# Side-chain replacements in a minibinder against a Rhodospirillales cupin

The starting design is an 87-residue minibinder that lays a β-strand alongside a strand of its target, a cupin from a Rhodospirillales bacterium. All structures and binding effects described here are computed, not measured.

Target sequence: MIGDFNEIDIEGGWETPEGYPPTVGSKILSGGLDEANRTGRCTLLMRYLPGTDDPRVLSHDFFEEVWVLDGEMDWLDADGGIVQHIPKNSYVCRPPHVPHGPFRSKTGCLILVNFYYADEGE

Starting binder sequence: NELKELAKILRELAEVEKGDLVYSLFARVSGDKARVDVEVRKAGKGTALDIQSFFYEVKELEENLEEIIKELLEIAKNFKKAKKYFR

Here is the predicted structure of the unmutated complex.
């Protein structure tokens, strides 16, 4: 599988990550993190069904890169106001310990996510 | 610029372990303003259980750093989400 092109079934096989709303699914495309040892990287797809509302503010000790492949989402403030509307082809790289969320997706979205541990300045 | 480099250096101000919890403070600087995020997470997990943000003038933070760190860590010990998840 690594090194070859593979068709991804976006219709099924989704698993809800721990702590996420049941409307969010993920698939690991490659790799994995070792959070205890703070090493590794993984690439995953995440699918948000229409109407997804994730009220959490998140932060983690690894890098996160996100590309919105399809659909849209909103980043909300504590009062539910829109801080940023995030359309298709939006991209962000979050260094460790950058707070993010809450998020909502009225119409649903598909995003490509890359998590990794890296030394400062990588 | 120099402010971006200072923010990078101040990224991790303090980290304290108590039982299975890790309390961490991080600062980000933009101009004359600083945001200090206080996080609590479970040891061995990368994602924080709770986060609160506090805002300072950079000068205030520099002049009172030790006192501010102590105050913020004391506040973090009372995070409701951390108490829930610590069970």
């Amino acid at each position: 599988m690594i090194g070859d092109f593979n068709e991804i079934d976006i219709e099924g096989g989704w698993e809800t990550p721990e702590g996420y709303p049941p409307t969010v699914g993920s698939k690991i495309l490659s790799g994995g993190l070792d959070e205890a040892n703070r090493t590794g990287r993984c690439t995953l797809l995440m699918r948000y069904l229409p109407g997804t509302d994730d009220p959490r503010v998140l932060s983690h000790d690894f890098f996160e890169e996100v590309w919105v492949l399809d659909g849209e989402m909103d980043w909300l403030d504590a009062d539910g106001g829109i801080v940023q509307h995030i359309p298709k082809n939006s991209y962000v790289c979050r260094p460790p310990h950058v707070p993010h969320g809450p998020f909502r997706s009225k119409t649903g979205c598909l995003i490509l996510v890359n998590f990794y541990y890296a030394d400062e300045g990588e | 610029n120099e402010l971006k480099e200072l923010a990078k250096i101040l990224r991790e101000l303090a980290e304290v372990e108590k039982g299975d919890l890790v309390y961490s403070l991080f600062a980000r600087v933009s101009g004359d303003k600083a945001r200090v995020d206080v996080e609590v997470r479970k040891a061995g997990k990368g994602t924080a259980l709770d986060i609160q943000s506090f805002f300072y003038e950079v000068k205030e933070l520099e002049e009172n750093l030790e006192e501010i760190i102590k105050e913020l860590l004391e506040i973090a010990k009372n995070f409701k989400k951390a108490k829930k998840y610590f069970r």

The binder's A48, in strand 4, pairs its backbone with target S59, and nearby G46 makes backbone hydrogen bonds to target E35 and D61. Binder F26, R28 and D37 rest on the target's H97–P99 loop, while binder E39 hydrogen-bonds to target S59 and H97.

Every replacement is in the binder. Each mutant is built on and compared with the reference, the best design up to that point.

## F26T/R28F/G44Y

F26 packs on target H97, R28 lies on target V98, and G44 grazes target E35 and A36. Of the two, reference and mutant, the better predicted binder is the reference. The mutant has no reliable docked position. Losing the ring against H97 or crowding the glycine loop could each be responsible.

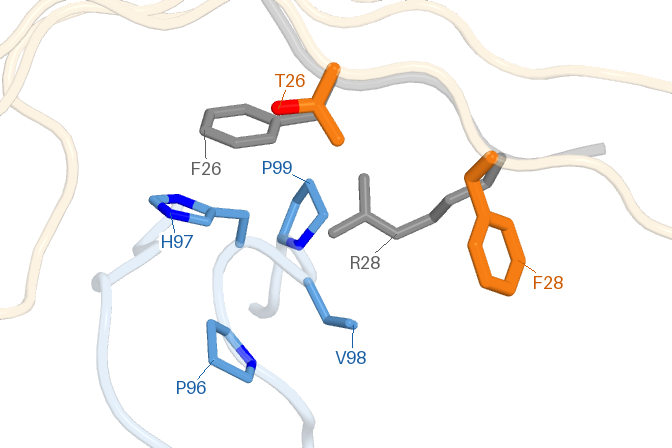
R28F and F26T, laid onto the earlier pose near target P96, H97, V98 and P99, with old side chains gray, new ones orange and target residues blue. The close-ups each come from a single predicted structure, whose polar contacts are dashed; the text goes by what most predictions agree on, which may be fewer bonds.

## D50V

D50 sits in strand 4 with no lasting target contact. D50V leaves the design a far stronger predicted binder.

V50 pairs its backbone with target V57 and packs against it. The pose shifts: binder T47 engages target L58 and H60, and binder K42 forms a salt bridge with target E18, while E39 loses target H97 and I51 loses target V57. Valine favors β-structure and suits a nonpolar neighbor, so it probably extends the pairing where aspartate cannot. This mutant becomes the reference.

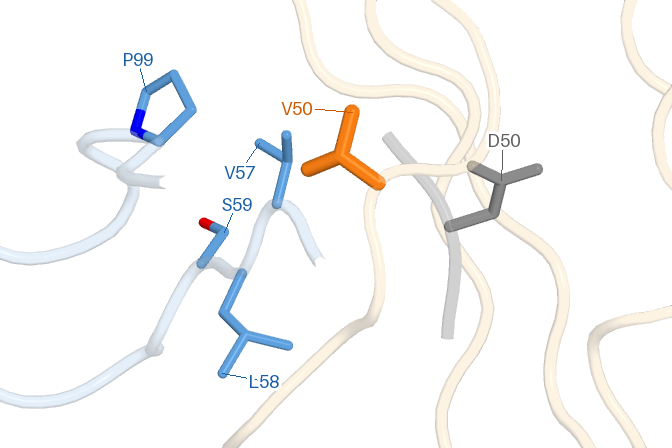
D50V with target V57, L58, S59 and P99.

## D32N

D32 lies in a loop, free of the target. If we introduce D32N, we expect steady binding. Asparagine makes no contact either, so the charge seems to matter little in this design. The reference stays.

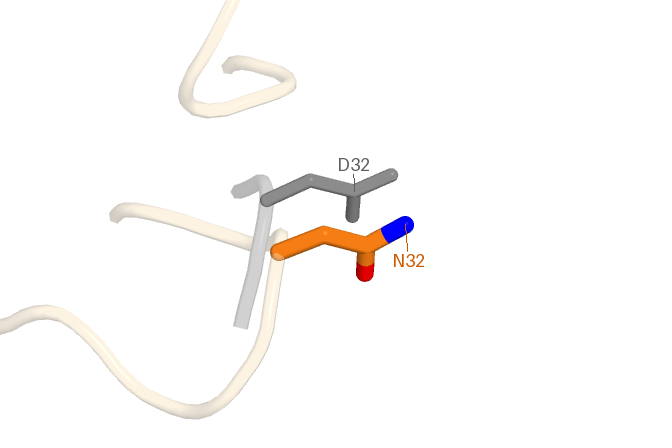
D32N, with no target residue close enough to draw.

## D37Y

D37, in strand 3, now only brushes target P99. Once D37Y is made, the predicted interaction is preserved at about the reference level. Tyrosine packs on P99 and hydrogen-bonds to the backbone of target H97, yet these contacts bring no clear gain. The replacement is not kept.

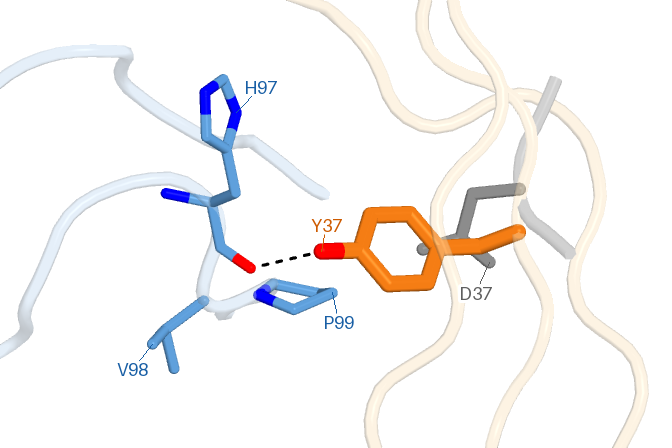
D37Y with target H97, V98 and P99.

## G46M/L49F/V50S

G46 holds target E35 and D61 through its backbone, L49 packs on target R56, and V50 pairs with target V57. The mutant is predicted to bind far less tightly than the reference. No convincing complex emerges. Bulk in the glycine loop and a small polar residue in place of valine are both plausible causes.

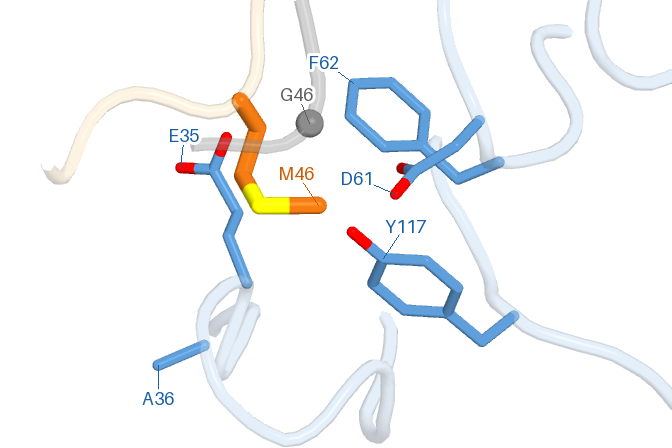
G46M, laid onto the earlier pose near target E35, A36, D61, F62 and Y117.

## L10I/F26Y/D37Y

L10 has no regular contact, F26 packs on target H97, and D37 skims target P99. Between reference and mutant, the better predicted binder is the mutant.

I10 packs on target H97 and V98, Y26 adds a hydrogen bond to its packing on H97, and Y37 covers P99. Binder R35 leaves P99, and K42 loses its salt bridge. Fuller coverage of this target loop probably helps. Since D37Y alone was neutral, the gain likely needs at least one of the other replacements. All three are carried forward.

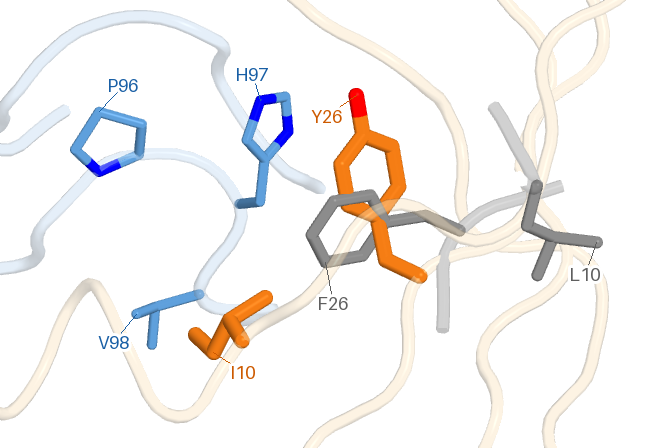
F26Y and L10I with target P96, H97 and V98.

## Y26N/G46H/V50M

Y26 packs on and hydrogen-bonds to target H97, G46 bonds to target E35 and D61, and V50 pairs with target V57. These replacements leave a much weaker predicted binder, without a dependable pose. The mutant gives up an aromatic ring, a compact loop residue and a β-branched side chain together, so the cause cannot be isolated.

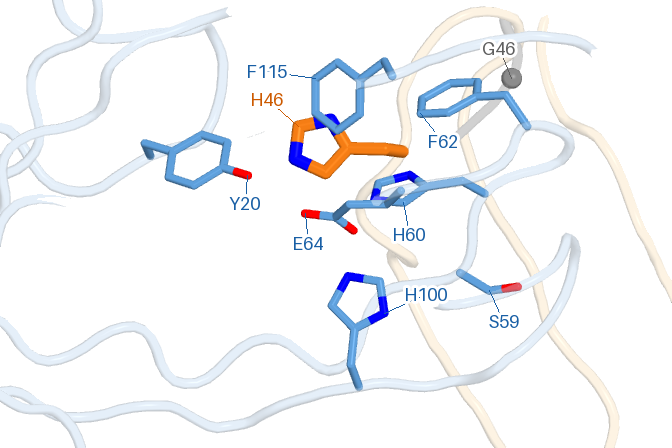
G46H, laid onto the earlier pose near target S59, H60, F62 and surrounding residues.

## I10M/E39L/A48P

I10 rests on target H97 and V98, while E39's side chain and A48's backbone both bond to target S59. If we introduce these replacements, we expect far looser binding. The model cannot place the binder with confidence. Proline lacks the backbone NH used in strand pairing, making A48P a natural suspect, though leucine also cannot supply E39's hydrogen bond.

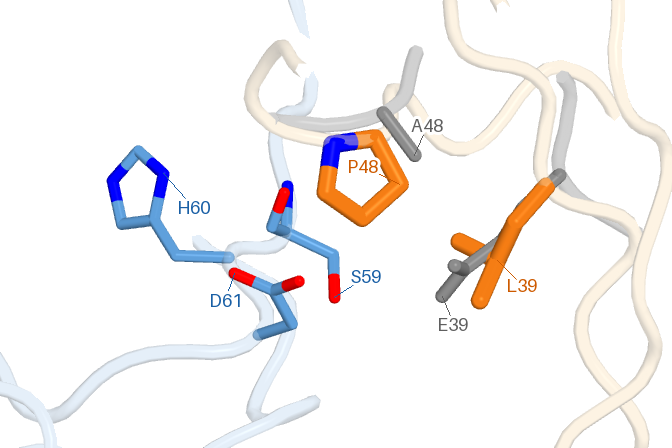
A48P and E39L, laid onto the earlier pose near target S59, H60 and D61.

## L3F/Y26Q/G46S

L3 packs on target C93, Y26 engages target H97, and G46 bonds to target E35 and D61. Once these replacements are made, the predicted interaction is undermined.

S46 keeps the backbone bonds, packs on target E35 and F62, and adds hydrogen bonds to target D61 and Y117. Q26 retains both kinds of contact with H97, which binder R11 also reaches. However, F3 and I10 lose the target, and binder G44 loses its backbone bond to target A36. The new polar contacts apparently do not repay these losses. The reference stays.

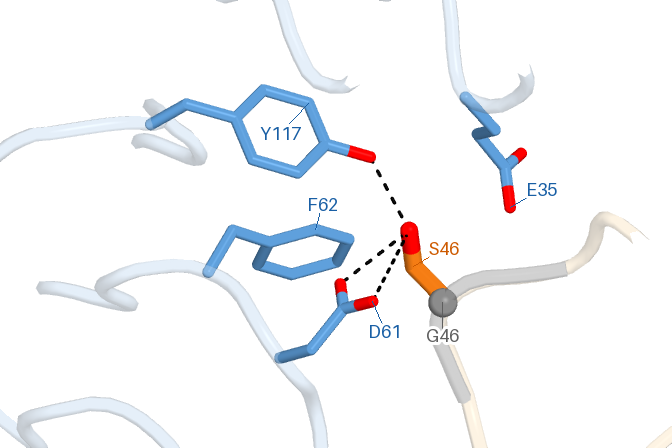
G46S with target E35, D61, F62 and Y117.

## A7S/Y26F/E39H

A7 grazes target P95, Y26 bonds to and packs on target H97, and E39 bonds to target S59. The mutant is expected to bind less tightly than the reference. S7 makes no contact, F26 keeps only the packing, and H39 scarcely reaches S59. The missing side-chain hydrogen bonds are the likely cost.

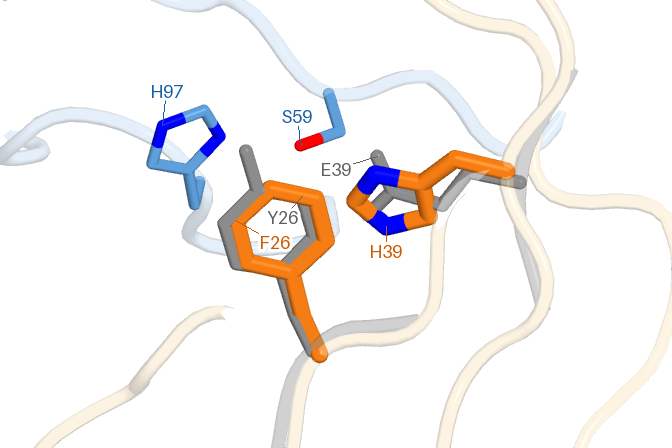
Y26F and E39H with target S59 and H97.

## L6I/Y26F/A48P

L6 lightly touches target P95, Y26 holds target H97, and A48 pairs with target S59. Of the two designs, the better predicted binder is the reference, by a wide margin. The mutant finds no credible pose. Earlier designs dock with F26, and L6I is conservative, which again points to proline disrupting the strand.

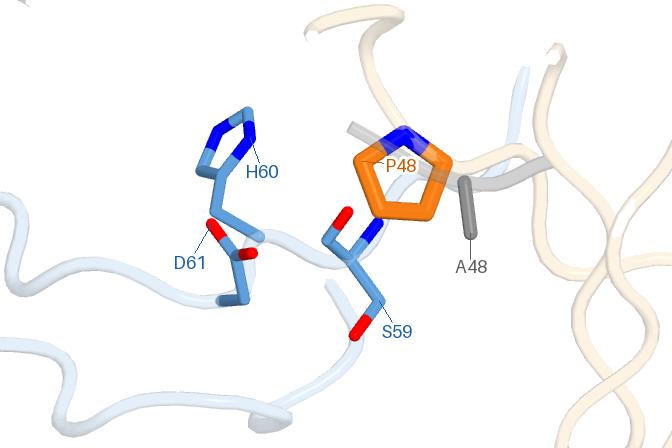
A48P, laid onto the earlier pose near target S59, H60 and D61.

## R28M/A48S/Q52E

R28 and Q52 have no persistent contact in the reference, and A48 pairs with target S59. These replacements leave a stronger predicted binder.

S48 preserves the backbone pairing, M28 just reaches target P99, and E52 stays clear of the target. The contacts do little to explain the gain, and no replacement can be credited alone. This mutant becomes the reference.

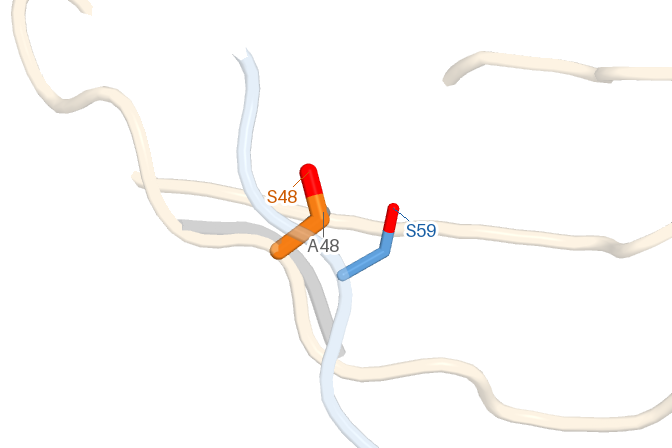
A48S with target S59.

## E12R/D32N/I51V

None of E12, D32 and I51 holds a steady target contact. If we introduce these replacements, we expect essentially unchanged binding. The new side chains also stay off the target. Elsewhere, binder R35 packs on target P99, and Y37 and E39 hydrogen-bond to target H97, without evident benefit. The reference stays.

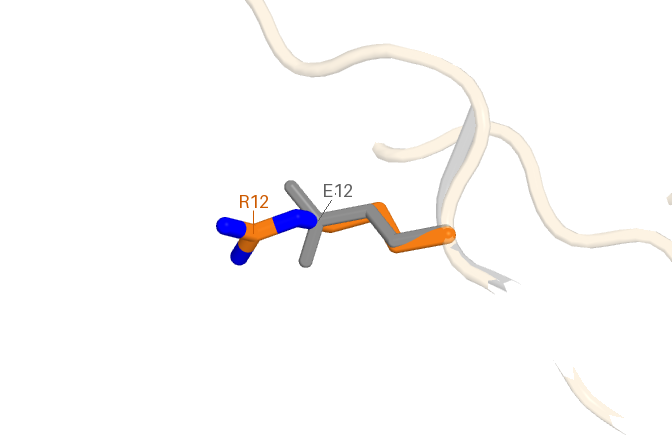
E12R, with no target residue close enough to draw.

## K77I

K77 lies in the binder's helix, away from the interface. Once K77I is made, the predicted interaction is weakened. I77 touches no target residue, but binder R11 takes over from I10 on target H97, and E39 loses target S59. The effect appears indirect, perhaps through the binder's own fold. The replacement is dropped.

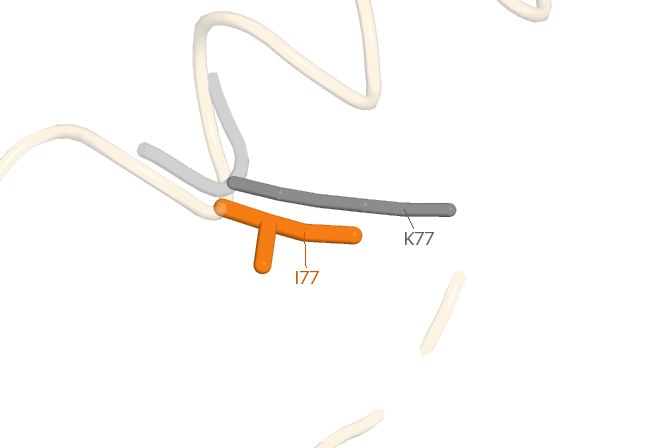
K77I, with no target residue close enough to draw.

## D32N

D32 remains out of contact in the current reference. The mutant is predicted to bind less tightly than the reference. N32 also stays off the target, and binder M28 now packs on target P99. The contacts do not explain why a previously neutral replacement costs something here, and it is not kept.

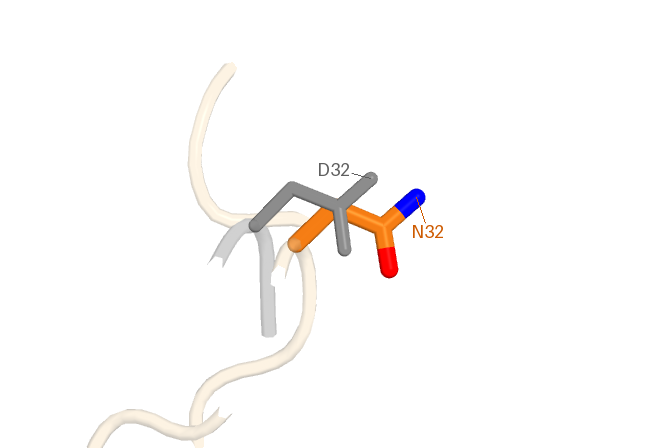
D32N, with no target residue near enough to show.

## L3I/I10A/V50D

L3 now has no steady contact, I10 packs on target H97, and V50 pairs with and packs on target V57. Of the two designs, the far better predicted binder is the reference.

The pose shifts and D50 loses V57. I3 makes no contact and A10 only grazes target P96, although Y37 gains a bond to the target's H97 backbone. This mirrors the gain from D50V alone, suggesting that aspartate is the main cause, with lost packing at position 10 possibly contributing.

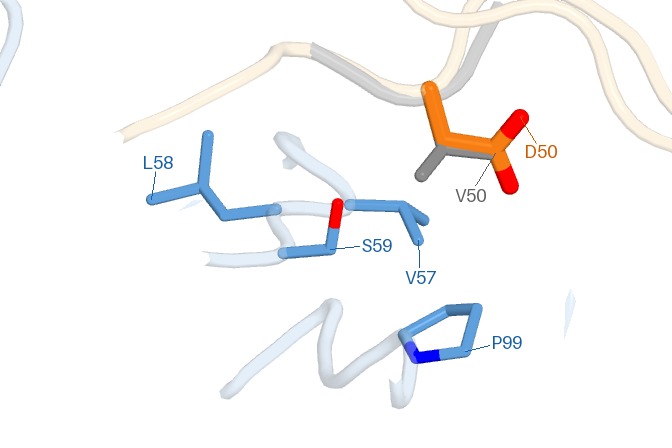
V50D with target V57, L58, S59 and P99.

## The final design

The best design carries L10I/F26Y/R28M/D37Y/A48S/D50V/Q52E. Its interface is modelled with confidence, and it is predicted to bind far better than the start.

Final binder sequence: NELKELAKIIRELAEVEKGDLVYSLYAMVSGDKARVYVEVRKAGKGTSLVIESFFYEVKELEENLEEIIKELLEIAKNFKKAKKYFR

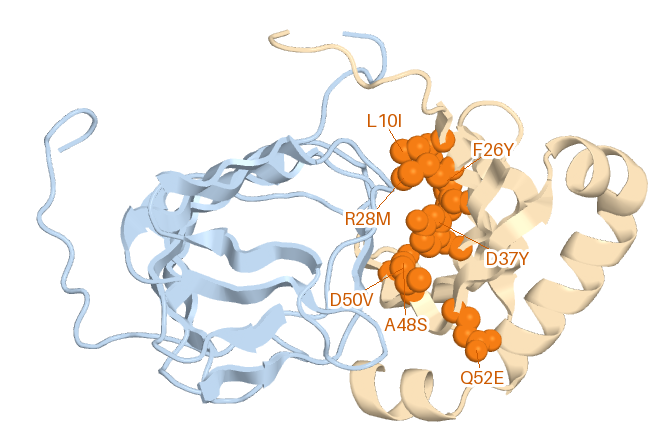
The final complex, with the target pale blue, the binder pale orange and side chains that differ from the start as orange spheres.

## What this target wants

The predictions favor a binder strand paired along target V57–S59. Valine at binder position 50, against target V57, is the best-supported choice. Position 48 accepts alanine or serine, both able to pair with target S59. Binder T47 adds a hydroxyl for target H60 and packs on target L58, while binder L49 rests on target R56. Binder G44 and G46 supply backbone bonds to target A36, E35 and D61.

The target's H97–P99 loop appears to favor nonpolar and aromatic cover: binder I10 and Y26 on H97, and binder Y37 on P99. Binder E39 offers an acceptor for target S59, and binder K42 a positive charge for target E18.

The predictions argue against aspartate at binder position 50, proline at 48, larger residues at 46 and replacing E39, although the last three were only tested alongside other changes. Extra contacts do not reliably improve predicted binding, and replacements far from the interface can still lower it.